# Side-chain preferences of a minibinder against RimM

## The starting design

The starting design was a 65-residue minibinder directed at ribosome maturation factor RimM from an unclassified Bdellovibrionales bacterium. Both the structures and the effects on binding described here were computed rather than measured.

Target sequence: MNKERSGKMEKQIEIGVSEKPHGIKGGFIFKLYHPEDSFLKSGMEIFLTPISAKSTLPKQGKTFEITNISFGNKVICYLRDIMDRTQVEEILPFSINISREVFPQVQDNEYYVADLIGMKVVNFKTKCEIGKISSYYDNGSQTIFVITMDDSGLKVDIPFTDSFFPLVDIEGGKVEVNLPIMVDDGTR

Starting binder sequence: MLKITRNKVPVIYPEISDDKNDKKYAIVIWKDNGKFHAIIYYEEDGKLISGIFNDIDVDPEELKI

Computed backbone of the complex, before any changes:
């Protein structure tokens, strides 16, 4: 039974790139941004968009089905109807995307970083909008979000902790940030 | 597909006293894998600025006043 789509494109999340073939029988080396958290498996569809004019992929991208994927020292992926190195090289290089709709459910205390980037940042105490989450980085066990401030365009680093981010409201499209307490004029 | 949680790792705000200039600032310190990290926040012309410092060998007990 075929479902007719509403004509809207599902939200696509970039999860990595591929720039090199693997072997001669249609393998791709996938450089996933977070291979340890990947849920890719045979039978899943991925959406590939060309990185450069060298790729014969349509500019808007094309959907492929994974026929095999393995996670070792390298992530090696095979796609339906891509059966040799020549075919692999014709569509390289590309960005690898997957529909946000196929992401596994998360626990109440978990978030996908992909859902947080671009969110509105509100000052927890004043309730004023102060910026947007523009990027992130990780220094071991601590994720740092980079907020681009509306009033200055400057970037401010805020650790992702309960005390700094007391509210994360995915449905409302916002986070509330409790900015560090500034030290007063030496009244200590 | 990076999944994250809000950390509950202690964040230390060292008390900074007796600074007579007009600047207000805050320091956030945490430990990760035996190394310390710090972010310094201050305002300049009403704009919030931060600077991050990683891989510091400062023991929190050495910061006691």
């Amino acid at each position: 039974m075929n479902k007719e789509r509403s004509g809207k494109m599902e939200k696509q999340i970039e999860i990595g790139v591929s720039e090199k073939p693997h072997g001669i029988k249609g393998g791709f080396i996938f450089k996933l941004y977070h291979p340890e958290d990947s849920f890719l498996k045979s039978g899943m569809e991925i959406f590939l968009t060309p990185i450069s004019a060298k790729s014969t992929l349509p500019k808007q991208g094309k959907t492929f089905e994974i026929t095999n994927i393995s996670f070792g020292n390298k992530v090696i992926c095979y796609l339906r109807d891509i059966m040799d190195r020549t075919q692999v090289e014709e569509i390289l290089p590309f960005s690898i995307n997957i529909s946000r709709e196929v992401f596994p459910q998360v626990q109440d205390n978990e978030y996908y970083v992909a859902d947080l980037i671009g969110m509105k940042v509100v000052n927890f105490k004043t309730k004023c909008e102060i910026g947007k989450i523009s990027s992130y980085y990780d220094n071991g066990s601590q994720t740092i979000f980079v907020i681009t401030m509306d009033d200055s365009g400057l970037k401010v680093d805020i650790p992702f902790t309960d005390s700094f981010f007391p509210l994360v409201d995915i449905e409302g499209g916002k986070v509330e940030v409790n900015l560090p307490i500034m030290v007063d004029d030496g009244t200590r | 597909m990076l999944k994250i949680t809000r950390n509950k790792v202690p964040v230390i705000y060292p008390e900074i006293s007796d600074d007579k200039n007009d600047k207000k600032y805050a320091i956030v310190i945490w430990k990760d894998n035996g190394k310390f990290h710090a972010i310094i926040y201050y305002e300049e012309d009403g704009k919030l600025i931060s600077g991050i410092f990683n891989d510091i060998d400062v023991d929190p007990e050495e910061l006691k006043i």

The binder met the target in two ways. Its N-terminal arm, residues 1 to 8, stretched across the surface, forming backbone hydrogen bonds with target V113, Y111, F160 and D162. Strands 2 to 4 of its sheet lay over target residues 137 to 144 and 152 to 164, reaching as far as target P180. Each subsequent design was made from the best one so far, here called the template, and compared with it.

## The face of the sheet

After D32W and K47I, the binder was predicted to bind more loosely. In the template, binder D32 had hydrogen-bonded to target S141, and binder K47 had rested against target S152. Both mutations set hydrophobic groups beside small polar residues, a plausible mismatch. However, the variant could not be placed reliably on the target, so neither could be blamed individually.

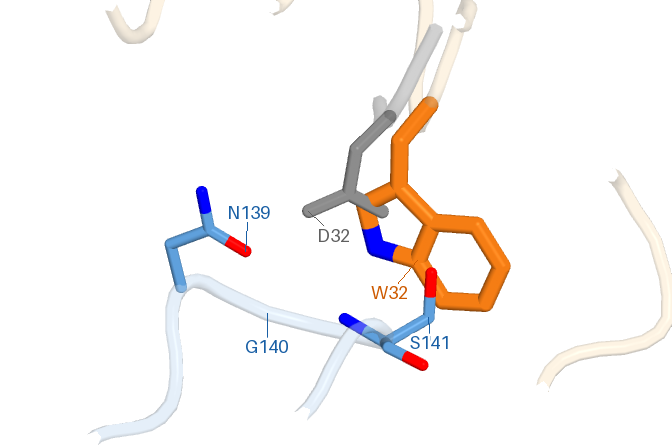
D32W laid onto the earlier design's pose near target N139, G140 and S141, with the old side chain gray, the new one orange and target residues blue. Here and below, any dashes link polar atoms that lie close in one sampled model; a bond that most other predictions lack is treated as absent in the text.

A26L with E43A was predicted to disfavor complex formation, and strongly. Binder A26, on strand 2, had sat against target P180, whereas binder E43, on strand 3, had no lasting partner. Leucine may have been too large for the space beside the proline, but the binding mode was uncertain and the mutations were not separated.

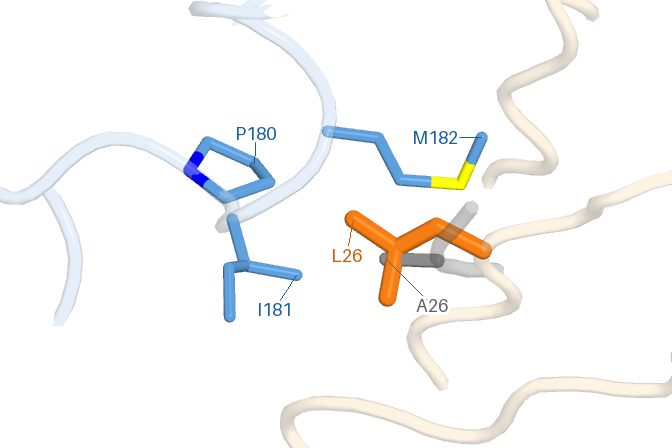
A26L beside target P180, I181 and M182.

The I49V mutation was predicted to spare affinity for the target. On strand 4, the binder's isoleucine had only grazed target L154, and valine grazed target L154 and V156. Removing a methyl group from so peripheral a residue apparently mattered little, and the template was kept.

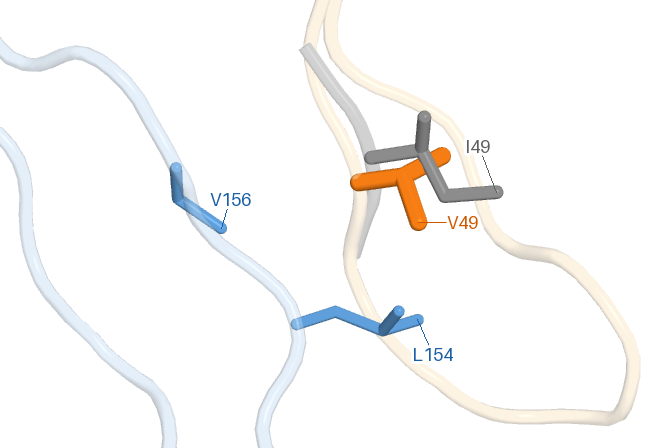
I49V with target L154 and V156.

## The N-terminal arm and the third strand

By the model's reckoning, the variant with M1H and E15R was as good a binder as the template. Binder M1 had lain against target I15, S38, F39, F103 and Y112. Histidine retained the two phenylalanines and hydrogen-bonded to the backbone of target D37, perhaps offsetting the lost packing. Binder position 15 made no consistent target contact as either glutamate or arginine. Neither mutation was kept.

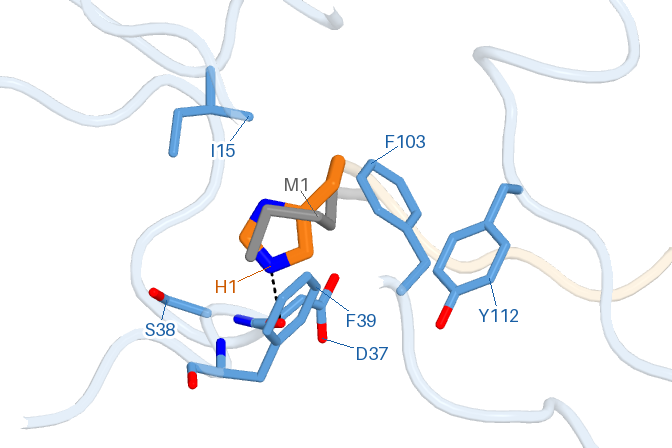
M1H among target I15, D37, S38, F39, F103 and Y112.

Computationally, the binder carrying E43F and G51N bound favorably compared with the template. Where glutamate had found no partner, binder F43 packed against target I181 and R188. An aromatic ring suits both a branched hydrocarbon and the long side chain of arginine. Nearby, binder Y41 shifted from target P180 to L179, which binder L48 released. Binder position 51 stayed clear of the target, making F43 the likelier contributor, although it was not tested alone. Both mutations entered the template.

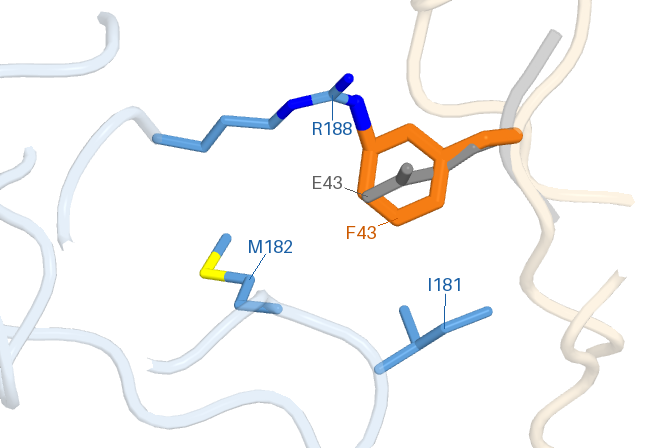
E43F with target I181, M182 and R188.

After R6M and Y13F, the binder was predicted to bind more loosely. Binder R6, in the arm, had formed a salt bridge with target D162 and hydrogen bonds to target Y111 and the backbone of target F165 and P166. Methionine still packed against target Y111 and residues 160 to 162, and its backbone bonded to target N109, but its uncharged side chain could not replace those polar links. Binder position 13 had no regular contact before or after.

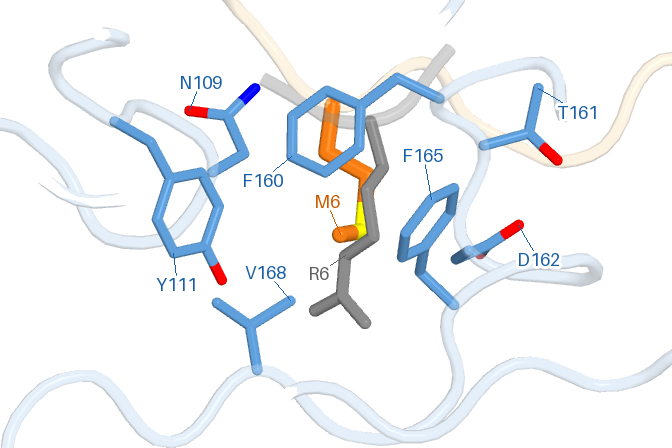
R6M among target N109, Y111, F160, T161, D162, F165 and V168.

N7P was expected to leave complex formation unaffected and was not adopted. Binder N7 had hydrogen-bonded to target Q142 and the backbone of target S141, F160 and D162. Proline, lacking an amide hydrogen, kept only the D162 bond and leaned on target T161. Binder R6 lost its salt bridge, but binder V9 gained backbone bonds to target D162 and S163, which may have compensated.

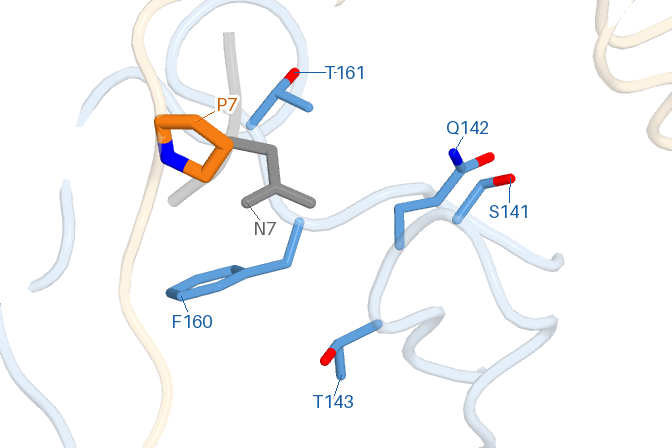
N7P with target S141, Q142, T143, F160 and T161.

## Around target S141 and D162

Together, K24P and D32E severely compromised predicted affinity for the target. Binder K24 had packed against target I181, a contact that proline lost. Binder D32 had fitted against target G140 and S141, hydrogen-bonding to the serine, whereas the longer glutamate merely brushed S141. The binder also lost the R6 salt bridge and its contacts from F43 and G46 to target R188. Proline may have distorted strand 2, or glutamate may have overshot its partner; the pair did not distinguish these explanations.

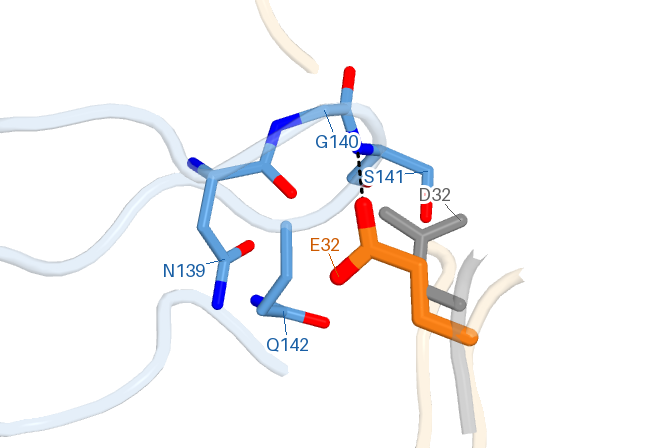
D32E beside target N139, G140, S141 and Q142.

The H37Y variant was, by the model's reckoning, about equal to the template, which was retained. On strand 3, the binder's histidine had hydrogen-bonded to target N139, while tyrosine packed against target S141 instead. Further along, binder Y41 and F43 left target I181 and met target P180 and M182, respectively. One set of contacts seemed to substitute for another.

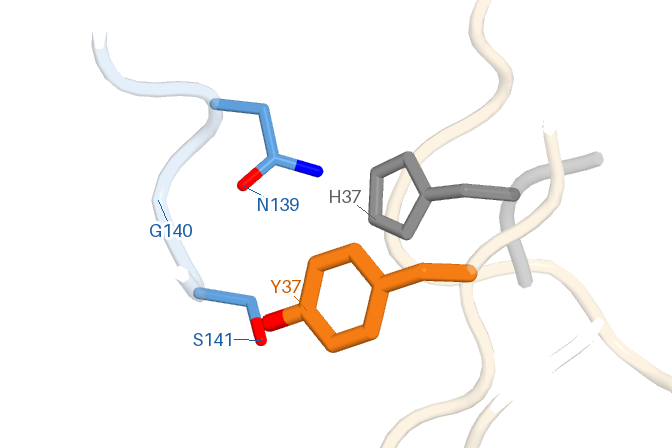
H37Y beside target N139, G140 and S141.

Computationally, the binder carrying R6M and F43M bound unfavorably compared with the template. Binder M6 again lacked arginine's salt bridge and side-chain hydrogen bonds. Binder M43 only skimmed target I181, where phenylalanine had engaged both target I181 and R188. A flexible chain probably covered this patch less well than a ring, although R6M alone might have explained the decline.

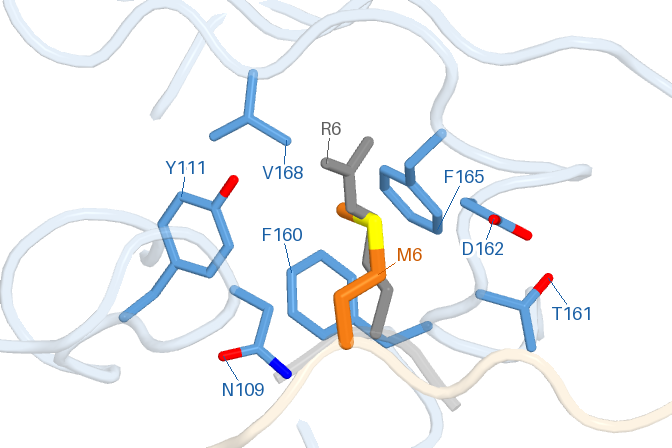
R6M with target N109, Y111, F160, T161, D162, F165 and V168.

After T5K, the binder was expected to bind as before. Threonine and lysine at this position in the arm both lay against target E110. Despite the opposite charges, no salt bridge appeared, perhaps because the exposed lysine remained solvated. The template kept threonine.

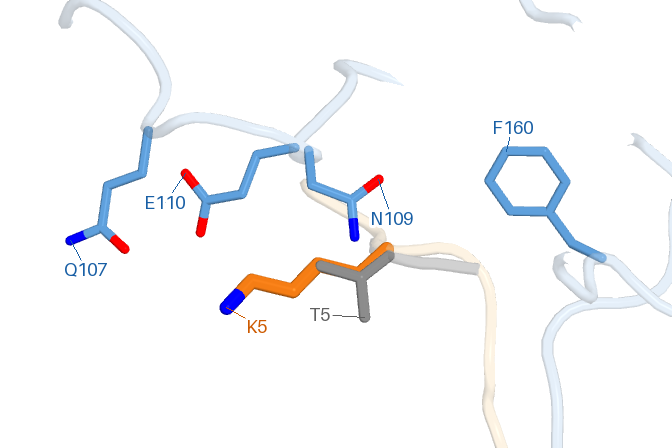
T5K near target Q107, N109, E110 and F160.

R6M on its own was predicted to disfavor complex formation, which isolated the cost of this mutation. Binder M6 preserved most of the packing, against target Y111, F160, T161, D162 and F165, yet lost the salt bridge and side-chain hydrogen bonds. New contacts from binder K8 and V9 to target D162 did not make up the difference. The site therefore appeared to need arginine's polar head as well as its length.

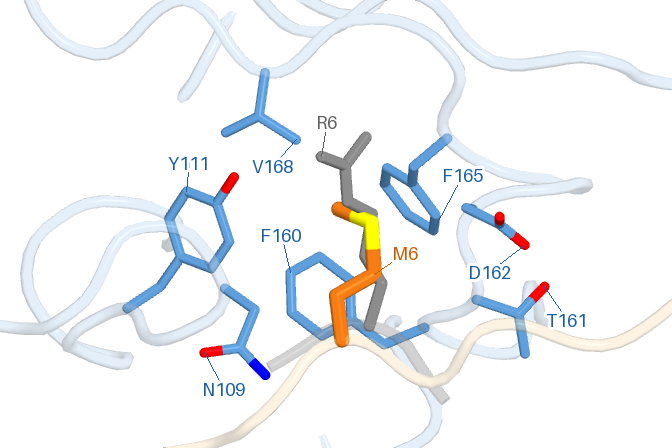
R6M and the surrounding target N109, Y111, F160, T161, D162, F165 and V168.

## Along the strands and the arm

The G46H and L48F mutations sharply compromised predicted affinity. Binder G46, in the loop before strand 4, had hydrogen-bonded through its backbone to target R188, and binder L48 had packed against target V156. Glycine permits turn conformations that are difficult for histidine, and phenylalanine needs more room than leucine. Either could have disturbed the fit, but no dependable arrangement of the complex emerged to show how.

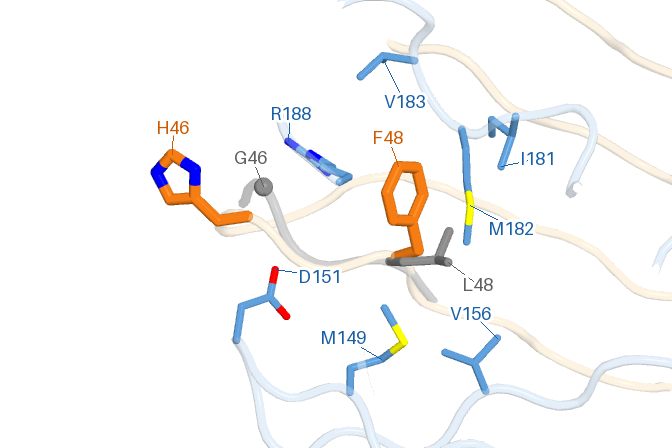
L48F and G46H laid onto the earlier design's pose, with target M149, D151, V156, I181, M182, V183 and R188.

By the model's reckoning, the variant with V9H and W30T was a much weaker binder than the template. Binder V9 had no persistent contact, whereas binder W30, on strand 2, had spanned target Q142, I144 and P159. Threonine could hardly cover the same surface as an indole ring, making W30T the more probable cause. This remained an inference, since the mutations came together and the variant's placement was unresolved.

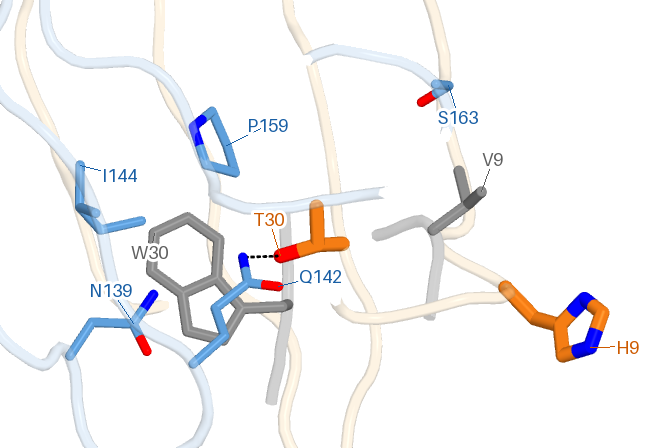
W30T and V9H with target N139, Q142, I144, P159 and S163.

Computationally, the binder carrying L2I and R6Q bound less well than the template. Binder I2 reproduced leucine's contacts with target H34, V113 and Y136. Binder Q6 hydrogen-bonded to the backbone of target T161 and F165, but lost the bond to target Y111 and the salt bridge to target D162. Taken with R6M, this suggested that neither a hydrophobic nor a neutral polar side chain could stand in for arginine.

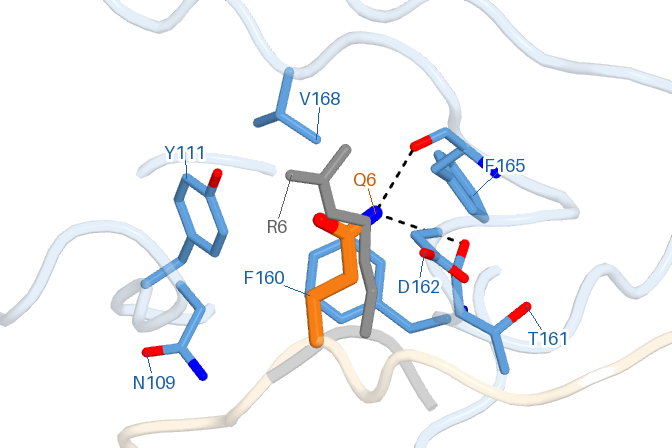
R6Q among target N109, Y111, F160, T161, D162, F165 and V168.

After N7Q, the binder was predicted to bind more loosely. Glutamine kept asparagine's bonds to the target backbone and still touched target Q142, but no longer hydrogen-bonded to it. Binder R6 lost its salt bridge, and binder Y41 lost target V156 and L179. Because N7P had given up both the Q142 bond and the salt bridge without an evident penalty, those losses alone did not explain the result. The longer side chain may have displaced the arm without providing equivalent compensation.

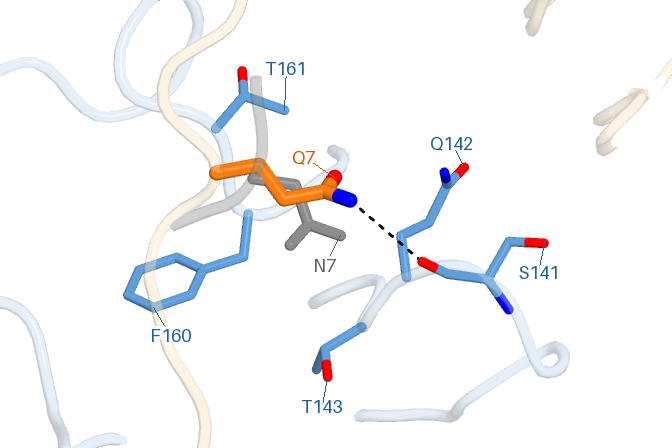
N7Q with target S141, Q142, T143, F160 and T161.

## The N-terminus and the first strand

M1P with I16R was expected to favor complex formation, and both were carried forward. In the template, binder M1 had touched target I15, F39 and F103. Proline exchanged target I15 for Y112, setting its compact ring against aromatic side chains, a pairing that often packs well. Binder position 16, on strand 1, had no stable contact in either form. Proline offered the more direct explanation, though an indirect effect of the arginine could not be excluded.

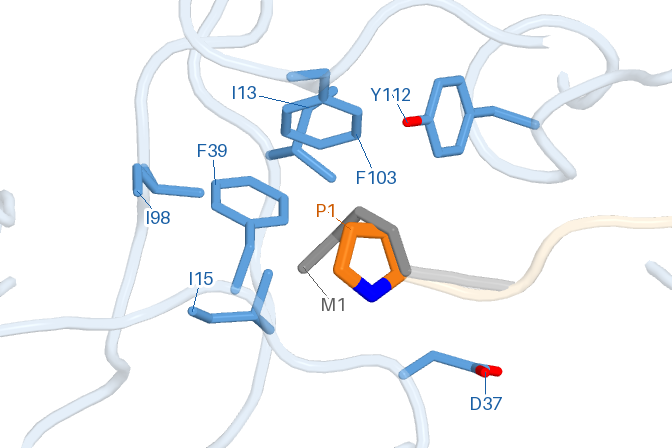
M1P among target I13, I15, D37, F39, I98, F103 and Y112.

The P14G mutation boosted predicted affinity for the target and was retained. Neither residue at binder position 14 held a contact with the target, so the effect was presumably indirect. Glycine may have freed the start of strand 1 to settle differently. Binder V9 gained packing against target S141 and a backbone bond to target Q142, and binder Y13 replaced binder I12 against target F164. Meanwhile, binder N7 released the backbone of target S141, and binder P10 left target T161.

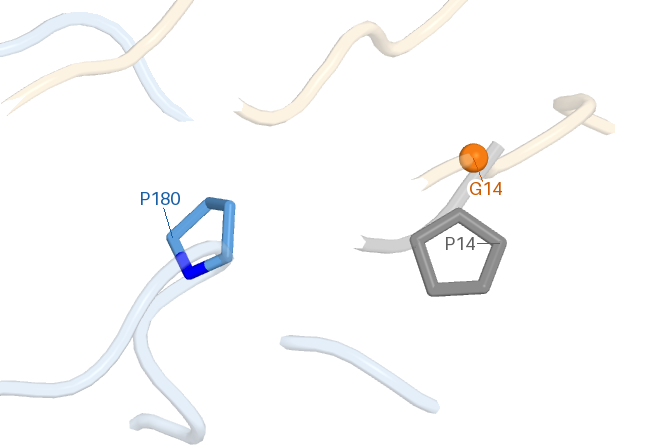
P14G with target P180.

## The interface as a whole

The best design carried M1P, P14G, I16R, E43F and G51N. It was predicted to bind far better than the starting design, and its interface was modelled with confidence.

Final binder sequence: PLKITRNKVPVIYGERSDDKNDKKYAIVIWKDNGKFHAIIYYFEDGKLISNIFNDIDVDPEELKI

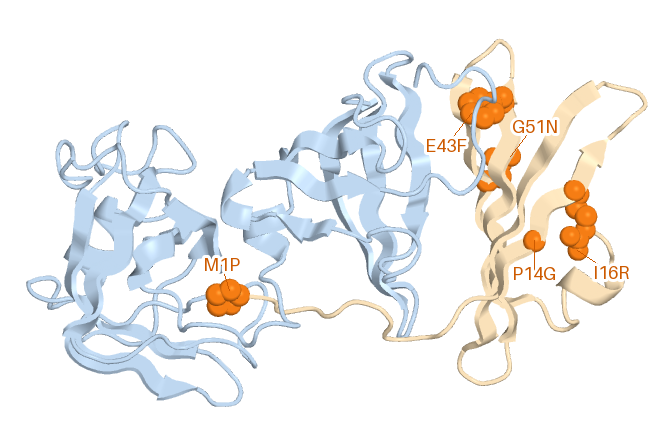
The whole final complex, with the target pale blue, the binder pale orange and side chains that differ from the start shown as orange spheres.

The predictions favored an extended arm, held by backbone hydrogen bonds, with hydrophobic residues at binder positions 1, 2 and 4. Proline suited the aromatic cluster of target F39, F103 and Y112, while binder L2 and I4 lay against target V113. The clearest requirement was arginine at binder position 6, linking target Y111, D162 and the F165 backbone. Position 7 accepted asparagine or proline, and position 14 did better with glycine than proline.

On the sheet, the predictions favored broad aromatic side chains, on evidence from paired mutations: binder W30 over target Q142 and I144, and binder F43 over target I181 to V183. Between them, binder Y41 and S50 packed against target V156 and hydrogen-bonded to the D157 backbone, though neither was varied. Binder positions 5, 37 and 49 tolerated the substitutions tried.

The binder changes to avoid were methionine or glutamine at position 6 and glutamine at position 7. Less certainly, since they were tested only in pairs, the predictions argued against shrinking W30, enlarging A26, D32, G46 or L48, and placing proline at position 24.